Side-chain edits in an antibody Fv directed at a sterol-binding domain protein

Target, a sterol-binding domain protein: MSNNTLEKLKARFNPEAAKGMNEVFQFHFSDAGSYYLNIQDGTLDVQEGEHDDPSVSLSLTTDTLKGIMSGDINGMTAFMTGKLKATGNVMLATKLTSLFPSE

Starting Fv, with heavy (H:) and light (L:) chains each numbered sequentially: VH: QVQLQQSGPRLVRPSQTLSLTCAISGDSITAAFISWSWIRQSPSRGLEWLGRTFYVERWYNDYAVSVKSRITVNPDTSRNQFTLQLNSVTPEDTALYYCARVAVLKNAIDIWGQGTLVTVSS VL: QSALTQPASVSGSPGQSITISCTGTSSDVRIIEVVSWYQQHPDKAPKVLLYEATKRASGVSSRFSGSKSGNTASLTISGLQAEDQADYHCSSLMRGPDIVFGGGTKLTVL

Predicted complex (target, then binder):
């Protein structure tokens, strides 16, 4: 289930939005495992598990991530209601829709 | 400087409604990434979160399961304040009540009101 | 009981260092990553010392430091002073909208 979500996420990756970005997004899915996205100047590497020093850590469900990416869930609402928990450089989370655009 | 000023009665009889007000100065009750909570403290239970209100496009509330059937937290944008209403109180609701500003980006309470000791007694 | 466990009391002498623990009761160590610490003197409201386990709030002395290991967050007070005598509380917001508090620790300065 979560592997399908991650494969769809990989397919959506926009390298142009990631130019100049060198960040690690750690994901903790409560309905799946942990994964991190290593973004290095327009490239994406997705790994299972925990990164030693992520730029931002995000805790949510896979359905919440899908809703944020599709625009069905307002990201700030998700953050404030607790559907999305974030630590570290939390403002990096605002870049997810540009890094993984719909359509 | 953000300050929270509490007001309300200090003695409430059993079965009545406990009502407290928290006035906010130095910040807006609709501030981004801020939620507004009520917390109480008693010797037997320590610090206990009761509920919150916050604004993102509309008002939201969340309440602790232990009081969910009896609690209401109401924002008042025109007065820049929020209230606690706890119905059907018993002596077990005797506690020191605090309002609190929660900085959600820090995952922490950064401002506390001065506290109001409310005694529930005949 | 609380999902965060603190010792009921600790004590130390002026000039020493003391440590107060805050241990999660679940296997989810991420609850400890968002622990905040509060100091409460008698008859006063709590005041935030640390947030996100290790970050000092504005205006807080560097004598207060935080650490985490496994499912335990720790508050360390170095150069202990008489005015550090107070109650200390840990809390976490990782369990949804609720704020979870530890039971509190009374620090006595001998």
């Amino acid at each position: 289930m979560s592997n399908n979500t991650l494969e769809k996420l990989k397919a959506r990756f926009n390298p142009e939005a990631a130019k100049g970005m060198n960040e690690v997004f750690q994901f903790h899915f409560s309905d799946a495992g942990s994964y991190y996205l290593n973004i290095q100047d327009g490239t994406l590497d997705v790994q299972e598990g925990e990164h030693d020093d992520p730029s931002v850590s995000l805790s949510l469900t896979t359905d919440t991530l899908k809703g944020i990416m599709s625009g069905d869930i307002n990201g700030m609402t998700a953050f404030m209601t607790g559907k999305l928990k974030a630590t570290g450089n939390v403002m990096l989370a605002t870049k997810l829709t540009s890094l993984f655009p719909s359509e | 400087q953000v300050q929270l000023q509490q007001s309300g009665p200090r003695l409430v009889r059993p079965s009545q409604t406990l009502s407290l007000t928290c006035a906010i100065s130095g910040d807006s009750i609709t501030a981004a990434f801020i939620s507004w909570s009520w917390i109480r403290q008693s010797p037997s239970r320590g610090l206990e979160w009761l509920g919150r209100t916050f604004y993102v496009e509309r008002w939201y509330n969340d309440y602790a399961v232990s009081v969910k059937s009896r609690i209401t937290v109401n924002p008042d944008t025109s007065r820049n304040q929020f209230t606690l209403q706890l119905n059907s109180v018993t002596p077990e609701d005797t506690a020191l009540y605090y309002c609190a500003r929660v900085a959600v980006l820090k995952n922490a309470i950064d401002i506390w009101g001065q506290g109001t000791l409310v005694t529930v007694s005949s | 009981q609380s999902a965060l466990t603190q010792p009921a009391s600790v004590s130390g002498s002026p000039g020493q260092s003391i440590t107060i623990s805050c241990t999660g009761t679940s296997s989810d160590v991420r609850i400890i990553e968002v622990v905040s610490w509060y100091q409460q003197h008698p008859d006063k409201a709590p005041k935030v010392l640390l947030y996100e386990a290790t970050k000092r709030a504005s205006g807080v002395s560097s004598r207060f430091s935080g650490s985490k290991s496994g499912n335990t967050a720790s508050l360390t007070i170095s150069g202990l002073q008489a005015e550090d005598q107070a109650d200390y509380h840990c809390s976490s917001l990782m369990r949804g909208p609720d704020i979870v508090f530890g039971g509190g620790t009374k620090l006595t300065v001998l």

All structures and binding outcomes described here were computed, and none was measured.

Trial 1. The edit H:Y60N was made in the starting design, which served as the first reference. H:Tyr60, in CDR-H2, lay against the target's helical residues Thr77 and Thr81 (target residues carry no prefix). The prediction was that binding would be severely compromised by this edit, and the reference was kept. The variant could not be placed reliably on the target, so loss of the ring's broad contact surface was only a plausible cause.

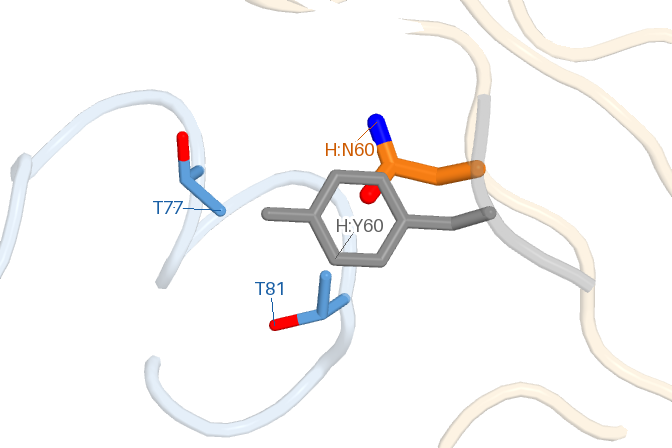
The H:Y60N site with Thr77 and Thr81, showing the old side chain in gray, the new one in orange and target residues in blue. Only one of the repeated predictions is pictured each time, with dashes for its possible hydrogen bonds; the text goes by what most predictions agree on, which may be fewer bonds.

Trial 2. H:Y60H was combined with L:R30H. The tyrosine had rested on Thr77 and Thr81, while L:Arg30, in CDR-L1, lay against His28 and formed a salt bridge with Glu50. Once the pair was introduced, the modelled interaction weakened, and neither edit was retained. H:His60 merely grazed the threonines, L:His30 scarcely reached His28, and the salt bridge was gone. Histidine, shorter than either original residue and mostly uncharged, may have served poorly at both sites.

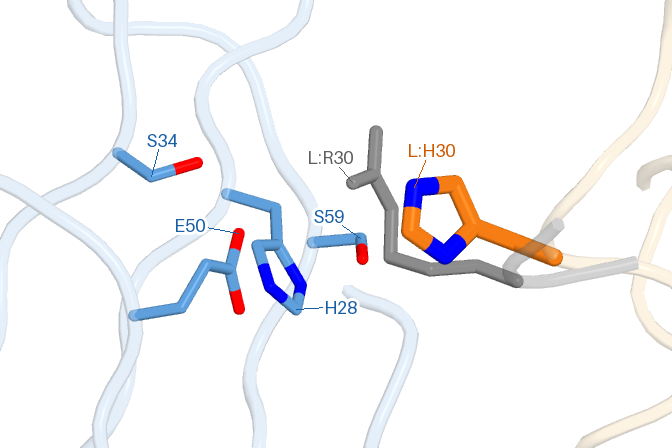
The L:R30H site with target residues His28, Ser34, Glu50 and Ser59.

Trial 3. L:R30T and L:V34H changed CDR-L1, replacing the arginine that met His28 and Glu50 and a valine that just brushed Thr87. With both introduced, the Fv became a weaker binder in the prediction, and the reference stood. L:His34 settled against Thr87, but L:Thr30 found no lasting partner, and the backbones of L:Leu93 and L:Gly96 lost their hydrogen bonds to Lys85. Removal of the salt bridge was again a possible cause, although neither trial isolated it.

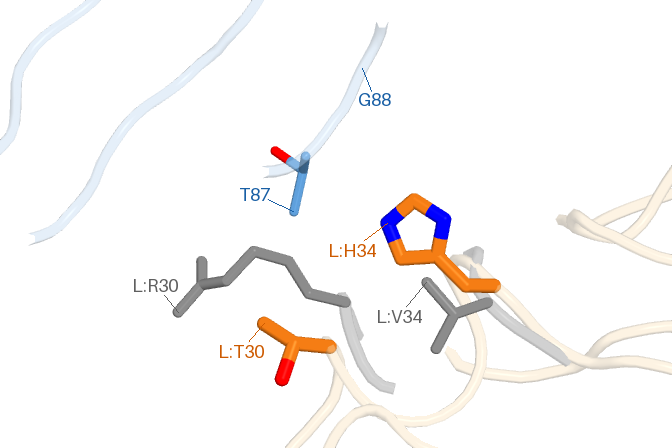
L:R30T and L:V34H near target Thr87 and Gly88, with the old binder laid onto the new pose.

Trial 4. H:I34L altered a CDR-H1 residue at the fringe of Met80, and L:L93G a CDR-L3 residue whose backbone was hydrogen-bonded to Lys85. The Fv carrying both roughly matched the reference in predicted binding and was not taken forward. H:Leu34 stayed marginal to Met80, and L:Gly93 kept the hydrogen bond. A contact made through the main chain need not depend on the side chain, which probably explained the tolerance of glycine.

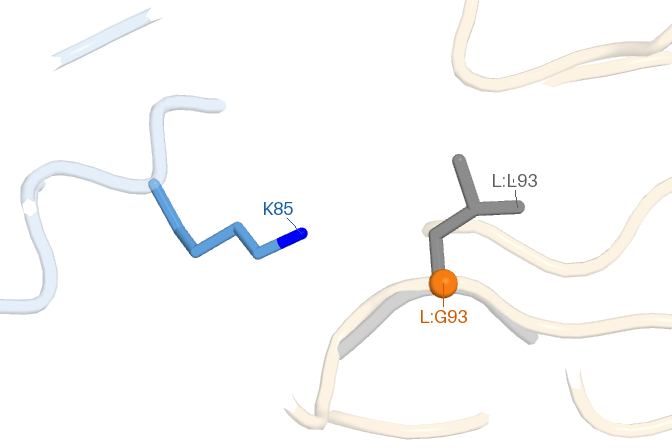
The L:L93G site beside target Lys85.

Trial 5. L:V34Y and L:M94W replaced the valine that skimmed Thr87 and a CDR-L3 methionine that lay against Lys85. The variant was classed as affinity-enhancing by the computation and became the reference. L:Tyr34 covered Lys85, Ala86 and Thr87, while L:Trp94 spanned Ser59 and Lys85. In CDR-L2, L:Glu52 gained contact with Thr87 and a hydrogen bond to the Gly88 backbone. The large, flat rings seemed to fit the target's strand surface more fully, though their separate contributions were unresolved.

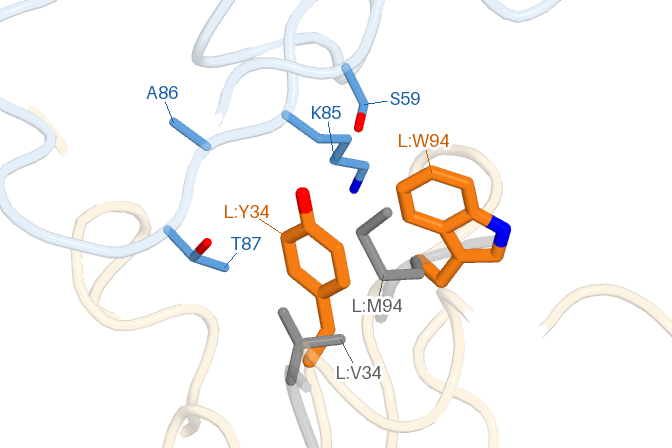
L:V34Y and L:M94W with target residues Ser59, Lys85, Ala86 and Thr87.

Trial 6. H:R52H exchanged a CDR-H2 arginine that donated a hydrogen bond to the backbone of Met80. If this edit were made, the model indicated, binding would be greatly impaired, so it was set aside. H:His52 hardly reached Met80. Contact also lapsed between H:Val56 and Met80 and between H:Tyr60 and Thr81, as did a hydrogen bond from H:Asn107 to the Ala86 backbone. Arginine's long reach apparently helped to seat the wider interface.

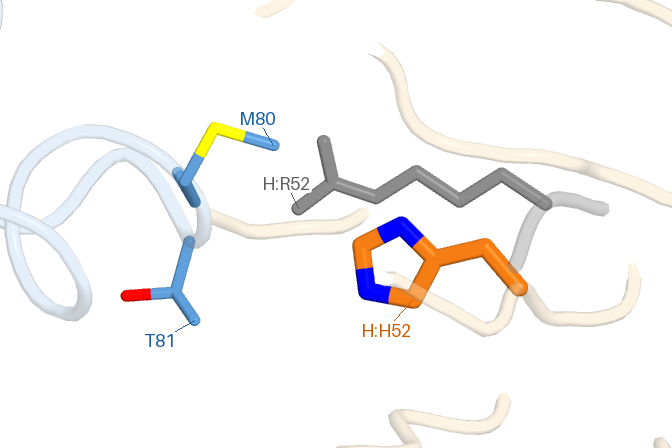
The H:R52H site with target Met80 and Thr81.

Trial 7. L:Y34L put leucine in place of the ring lying across Lys85, Ala86 and Thr87. Once it was introduced, the predicted interaction weakened, and tyrosine was retained. L:Leu34 met only Thr87. H:Asn107 lost its bond to Ala86, and L:Glu52 parted from Thr87 and Gly88. Like the earlier valine, leucine was probably too short to cover this stretch of strand and support the surrounding contacts.

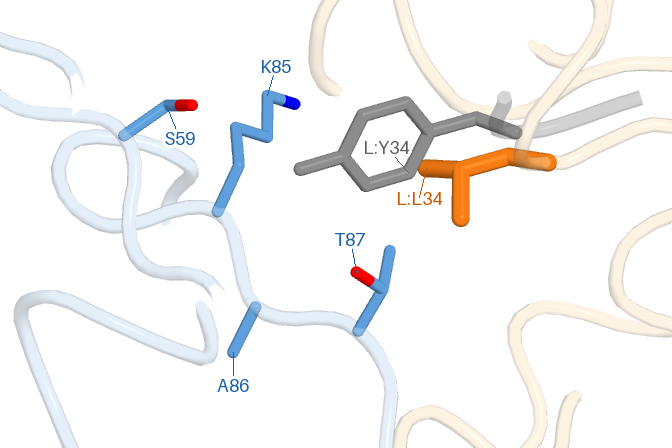
The L:Y34L site with target residues Ser59, Lys85, Ala86 and Thr87.

Trial 8. L:W94D substituted aspartate for the tryptophan resting on Ser59 and Lys85. With this edit the Fv became a much weaker binder in the model, leaving the reference unchanged. L:Asp94 made only glancing contact with Lys85, L:Tyr34 drew away from Ala86, and L:Glu52 lost its bond to Gly88. Although an acid might have been expected to pair with lysine, no salt bridge appeared, suggesting that this site rewarded broad packing more than opposite charge.

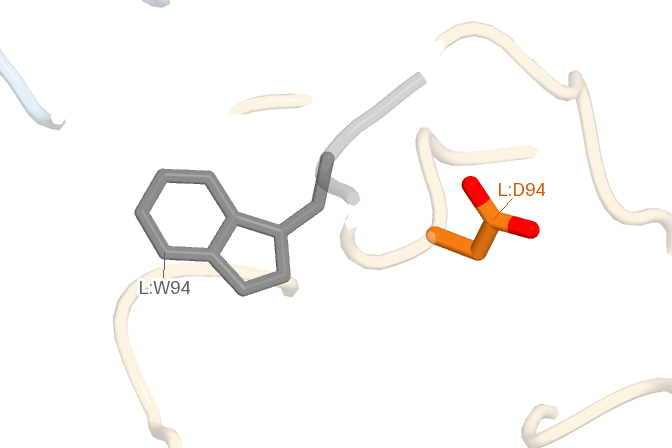
The L:W94D site, with the old binder laid onto the new pose and no target residue near enough to be drawn.

Trial 9. L:E52N changed the glutamate that leaned on Thr87 and was hydrogen-bonded to the backbone of the loop residue Gly88. The Fv bearing it was about level with the reference in computed binding, and glutamate stayed. L:Asn52 kept the Thr87 contact without the Gly88 bond, while L:Arg30 gained a hydrogen bond to target Ser34. Either the lost bond mattered little or the new one offset it.

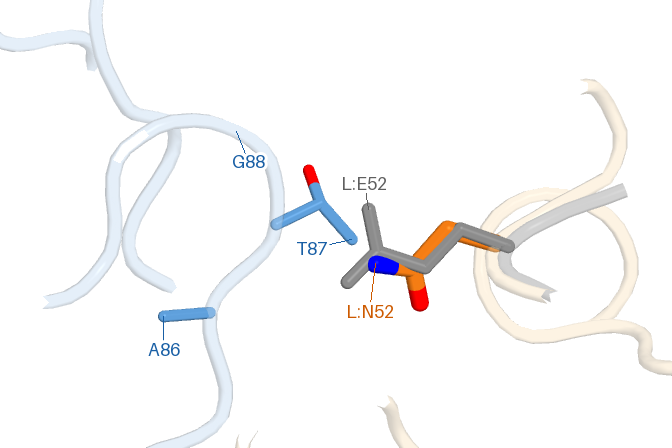
The L:E52N site with target residues Ala86, Thr87 and Gly88.

Trial 10. H:R52I placed a branched hydrocarbon where arginine had bonded to the Met80 backbone. The variant was predicted to be strongly affinity-lowering and was dropped. H:Ile52 had no persistent contact with the target, and H:Val56, H:Tyr60 and H:Asn107 suffered the same losses as in trial 6. New contact between H:Phe54 and Thr77 and a hydrogen bond from L:Arg95 to target Ser30 did not compensate. Together, the histidine and isoleucine results pointed to a need for a long hydrogen-bond donor.

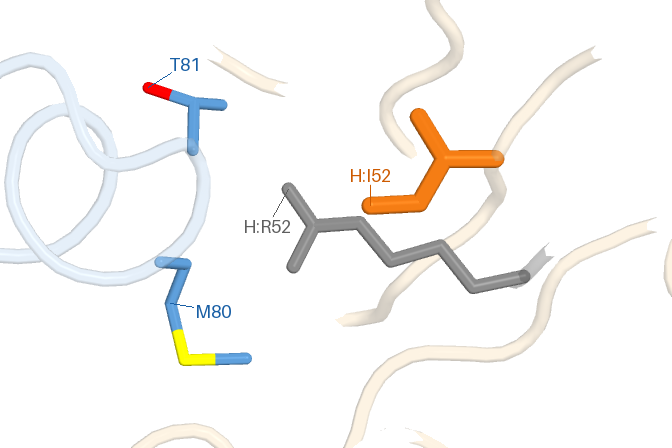
The H:R52I site with target Met80 and Thr81.

Trial 11. H:A103D introduced an acid at a CDR-H3 alanine that had no regular contact with the target. The calculation indicated that binding would be improved by this edit, and the variant became the reference. H:Asp103 had no regular target contact either, so the contacts did not explain the gain. An effect on loop shape or charge balance was conceivable.

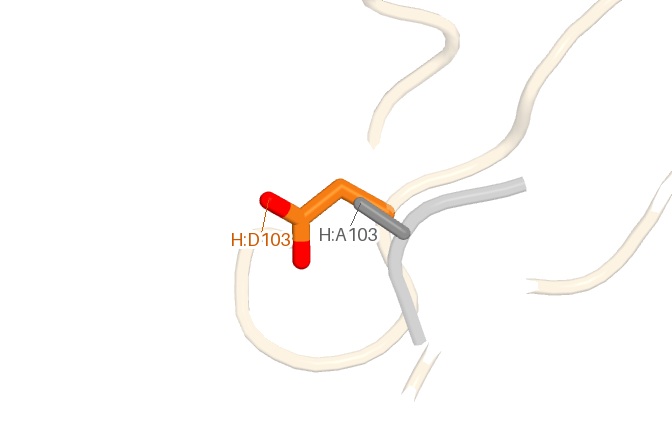
The H:A103D site, with no target residue near enough to be drawn.

Trial 12. H:V56N was paired with L:E52L. H:Val56, in CDR-H2, had nestled among Met76, Thr77 and Met80, and L:Glu52 had engaged Thr87 and the Gly88 backbone. Once both were introduced, the modelled interaction weakened sharply, and the reference was kept. No dependable arrangement of the complex emerged. A polar amide may have been ill suited to the methionine-rich patch, but a cost from the leucine could not be excluded.

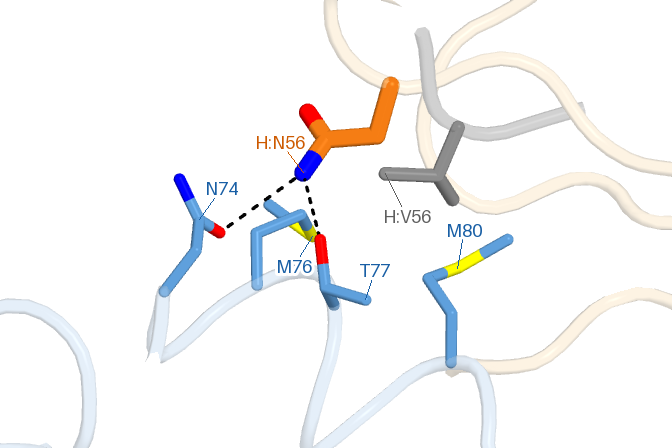
The H:V56N site with target residues Asn74, Met76, Thr77 and Met80.

Trial 13. H:V104K replaced a CDR-H3 valine that sat against Phe79 and Met80. With lysine introduced, the Fv became a tighter binder in the prediction and took over as the reference. H:Lys104 preserved those contacts and added a hydrogen bond to the Phe79 backbone. Its methylene groups probably supplied the nonpolar surface that valine had offered, while its terminal amine reached a main-chain carbonyl.

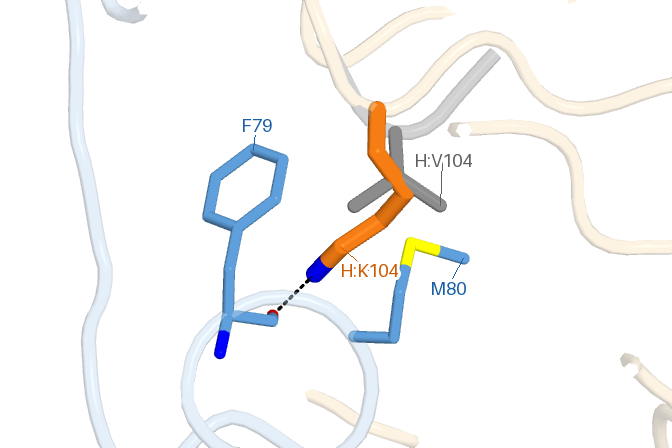
The H:V104K site with target Phe79 and Met80.

Trial 14. H:F54M was made together with L:W94D. H:Phe54 had covered Met80 and Thr81, and L:Trp94 lay on Ser59 and Lys85, its backbone now also bonded to the lysine. This Fv fell far short of the reference in predicted binding and was discarded. H:Met54 kept its predecessor's partners, but L:Asp94 retained only the backbone bond. Hydrogen bonds from H:Arg52 to Met80 and from L:Tyr34 to Ala86 disappeared, and H:Val56 left Thr77. Since L:W94D alone had been very costly, it could have accounted for the result, leaving the methionine's effect unknown.

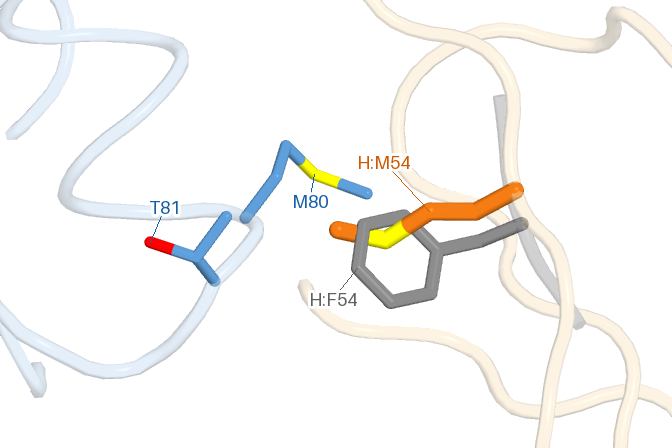
The H:F54M site with target Met80 and Thr81.

Trial 15. H:V56Y set an aromatic ring where valine had touched Met76, Thr77 and Met80. The variant was computed to be affinity-lowering and was not adopted. H:Tyr56 met the same residues, but the hydrogen bonds shifted. H:Lys104 replaced H:Arg52 at the Met80 backbone, and the backbones of L:Leu93 and L:Gly96 replaced that of L:Trp94 at Lys85. The extra bulk probably nudged the Fv into a less favorable seating.

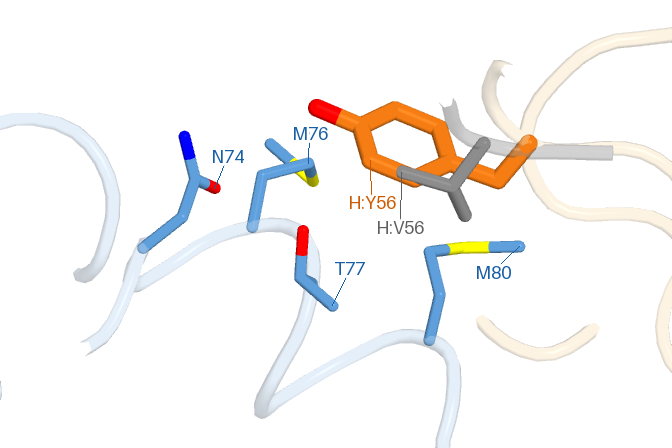
The H:V56Y site with target residues Asn74, Met76, Thr77 and Met80.

Trial 16. H:S35A and H:K104G changed a CDR-H1 serine at the edge of Met80 and the lysine that lay along Phe79 and Met80, bonded to the Phe79 backbone. If both were made, binding was expected to suffer greatly, so the reference stood. H:Ala35 remained peripheral, and H:Gly104 only brushed Phe79. Backbone bonds from L:Leu93 and L:Gly96 to Lys85 appeared but did not make up the difference. Glycine's missing side chain and added flexibility were the likelier cause, though the edits were not tested apart.

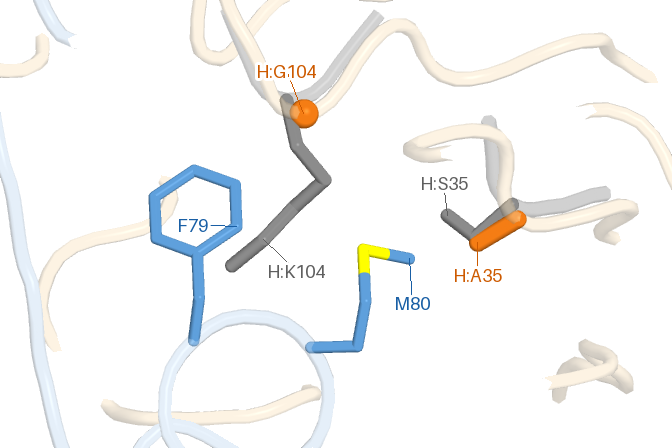
H:K104G and H:S35A with target Phe79 and Met80.

Trial 17. L:Y34P replaced the tyrosine that stretched over Lys85, Ala86 and Thr87 and was hydrogen-bonded to the Ala86 backbone. Once proline was introduced, the predicted interaction weakened, and the edit was left out. L:Pro34 contacted only Thr87, although H:Leu105 gained contact with Met91 and L:Trp94 with Thr87. As with leucine, reduced coverage of the strand was the probable reason.

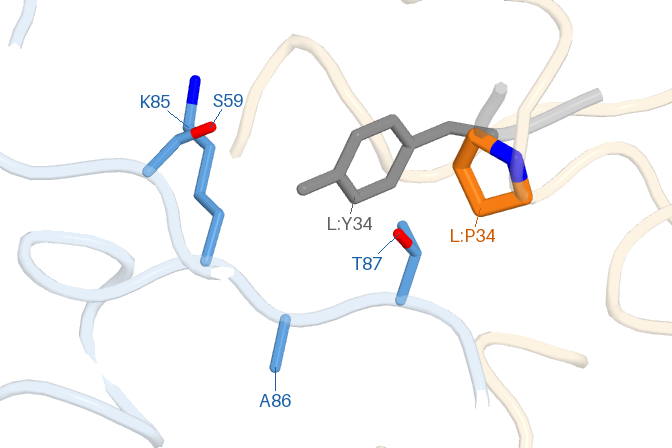
The L:Y34P site with target residues Ser59, Lys85, Ala86 and Thr87.

The best design overall was the reference established in trial 13, carrying L:V34Y, L:M94W, H:A103D and H:V104K. It ranked far above the start in predicted binding, and its interface was modelled with confidence.

Final Fv: VH: QVQLQQSGPRLVRPSQTLSLTCAISGDSITAAFISWSWIRQSPSRGLEWLGRTFYVERWYNDYAVSVKSRITVNPDTSRNQFTLQLNSVTPEDTALYYCARVDKLKNAIDIWGQGTLVTVSS VL: QSALTQPASVSGSPGQSITISCTGTSSDVRIIEYVSWYQQHPDKAPKVLLYEATKRASGVSSRFSGSKSGNTASLTISGLQAEDQADYHCSSLWRGPDIVFGGGTKLTVL

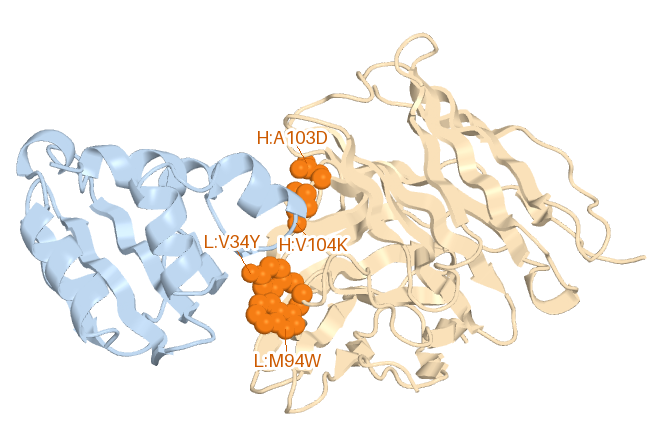
The whole final complex, with the target in pale blue, the binder in pale orange and the side chains that differ from the start as orange spheres.

On the target's helical face, the predictions favored nonpolar packing combined with long donors able to reach the backbone. H:Arg52 bonded to Met80 and H:Lys104 to Phe79, while compact H:Val56 fitted among Met76, Thr77 and Met80, and the rings of H:Phe54 and H:Tyr60 met Thr81. H:Phe33 and H:Leu105 extended the nonpolar cover around Phe79, and H:Glu57 and H:Asn107 bonded to Thr77 and Ala86 respectively, but these four were never varied. H:Asp103 was preferred to alanine without an evident target contact.

Along the strands, the predictions favored large aromatic side chains, L:Tyr34 and L:Trp94, spread over Ser59 and Lys85 to Thr87. L:Arg30, opposite His28 and Glu50, appeared worth keeping, though it was changed only alongside other edits. L:Leu93 and H:Ile34 tolerated the substitutions tried, and L:Glu52 accepted asparagine.

The predictions argued against shortening H:Arg52, exchanging H:Tyr60 for a small polar residue, or replacing L:Tyr34 or L:Trp94 with smaller, nonaromatic side chains. They also disfavored added bulk at H:Val56 and, less certainly because the edits were paired, a polar residue there or glycine in place of H:Lys104.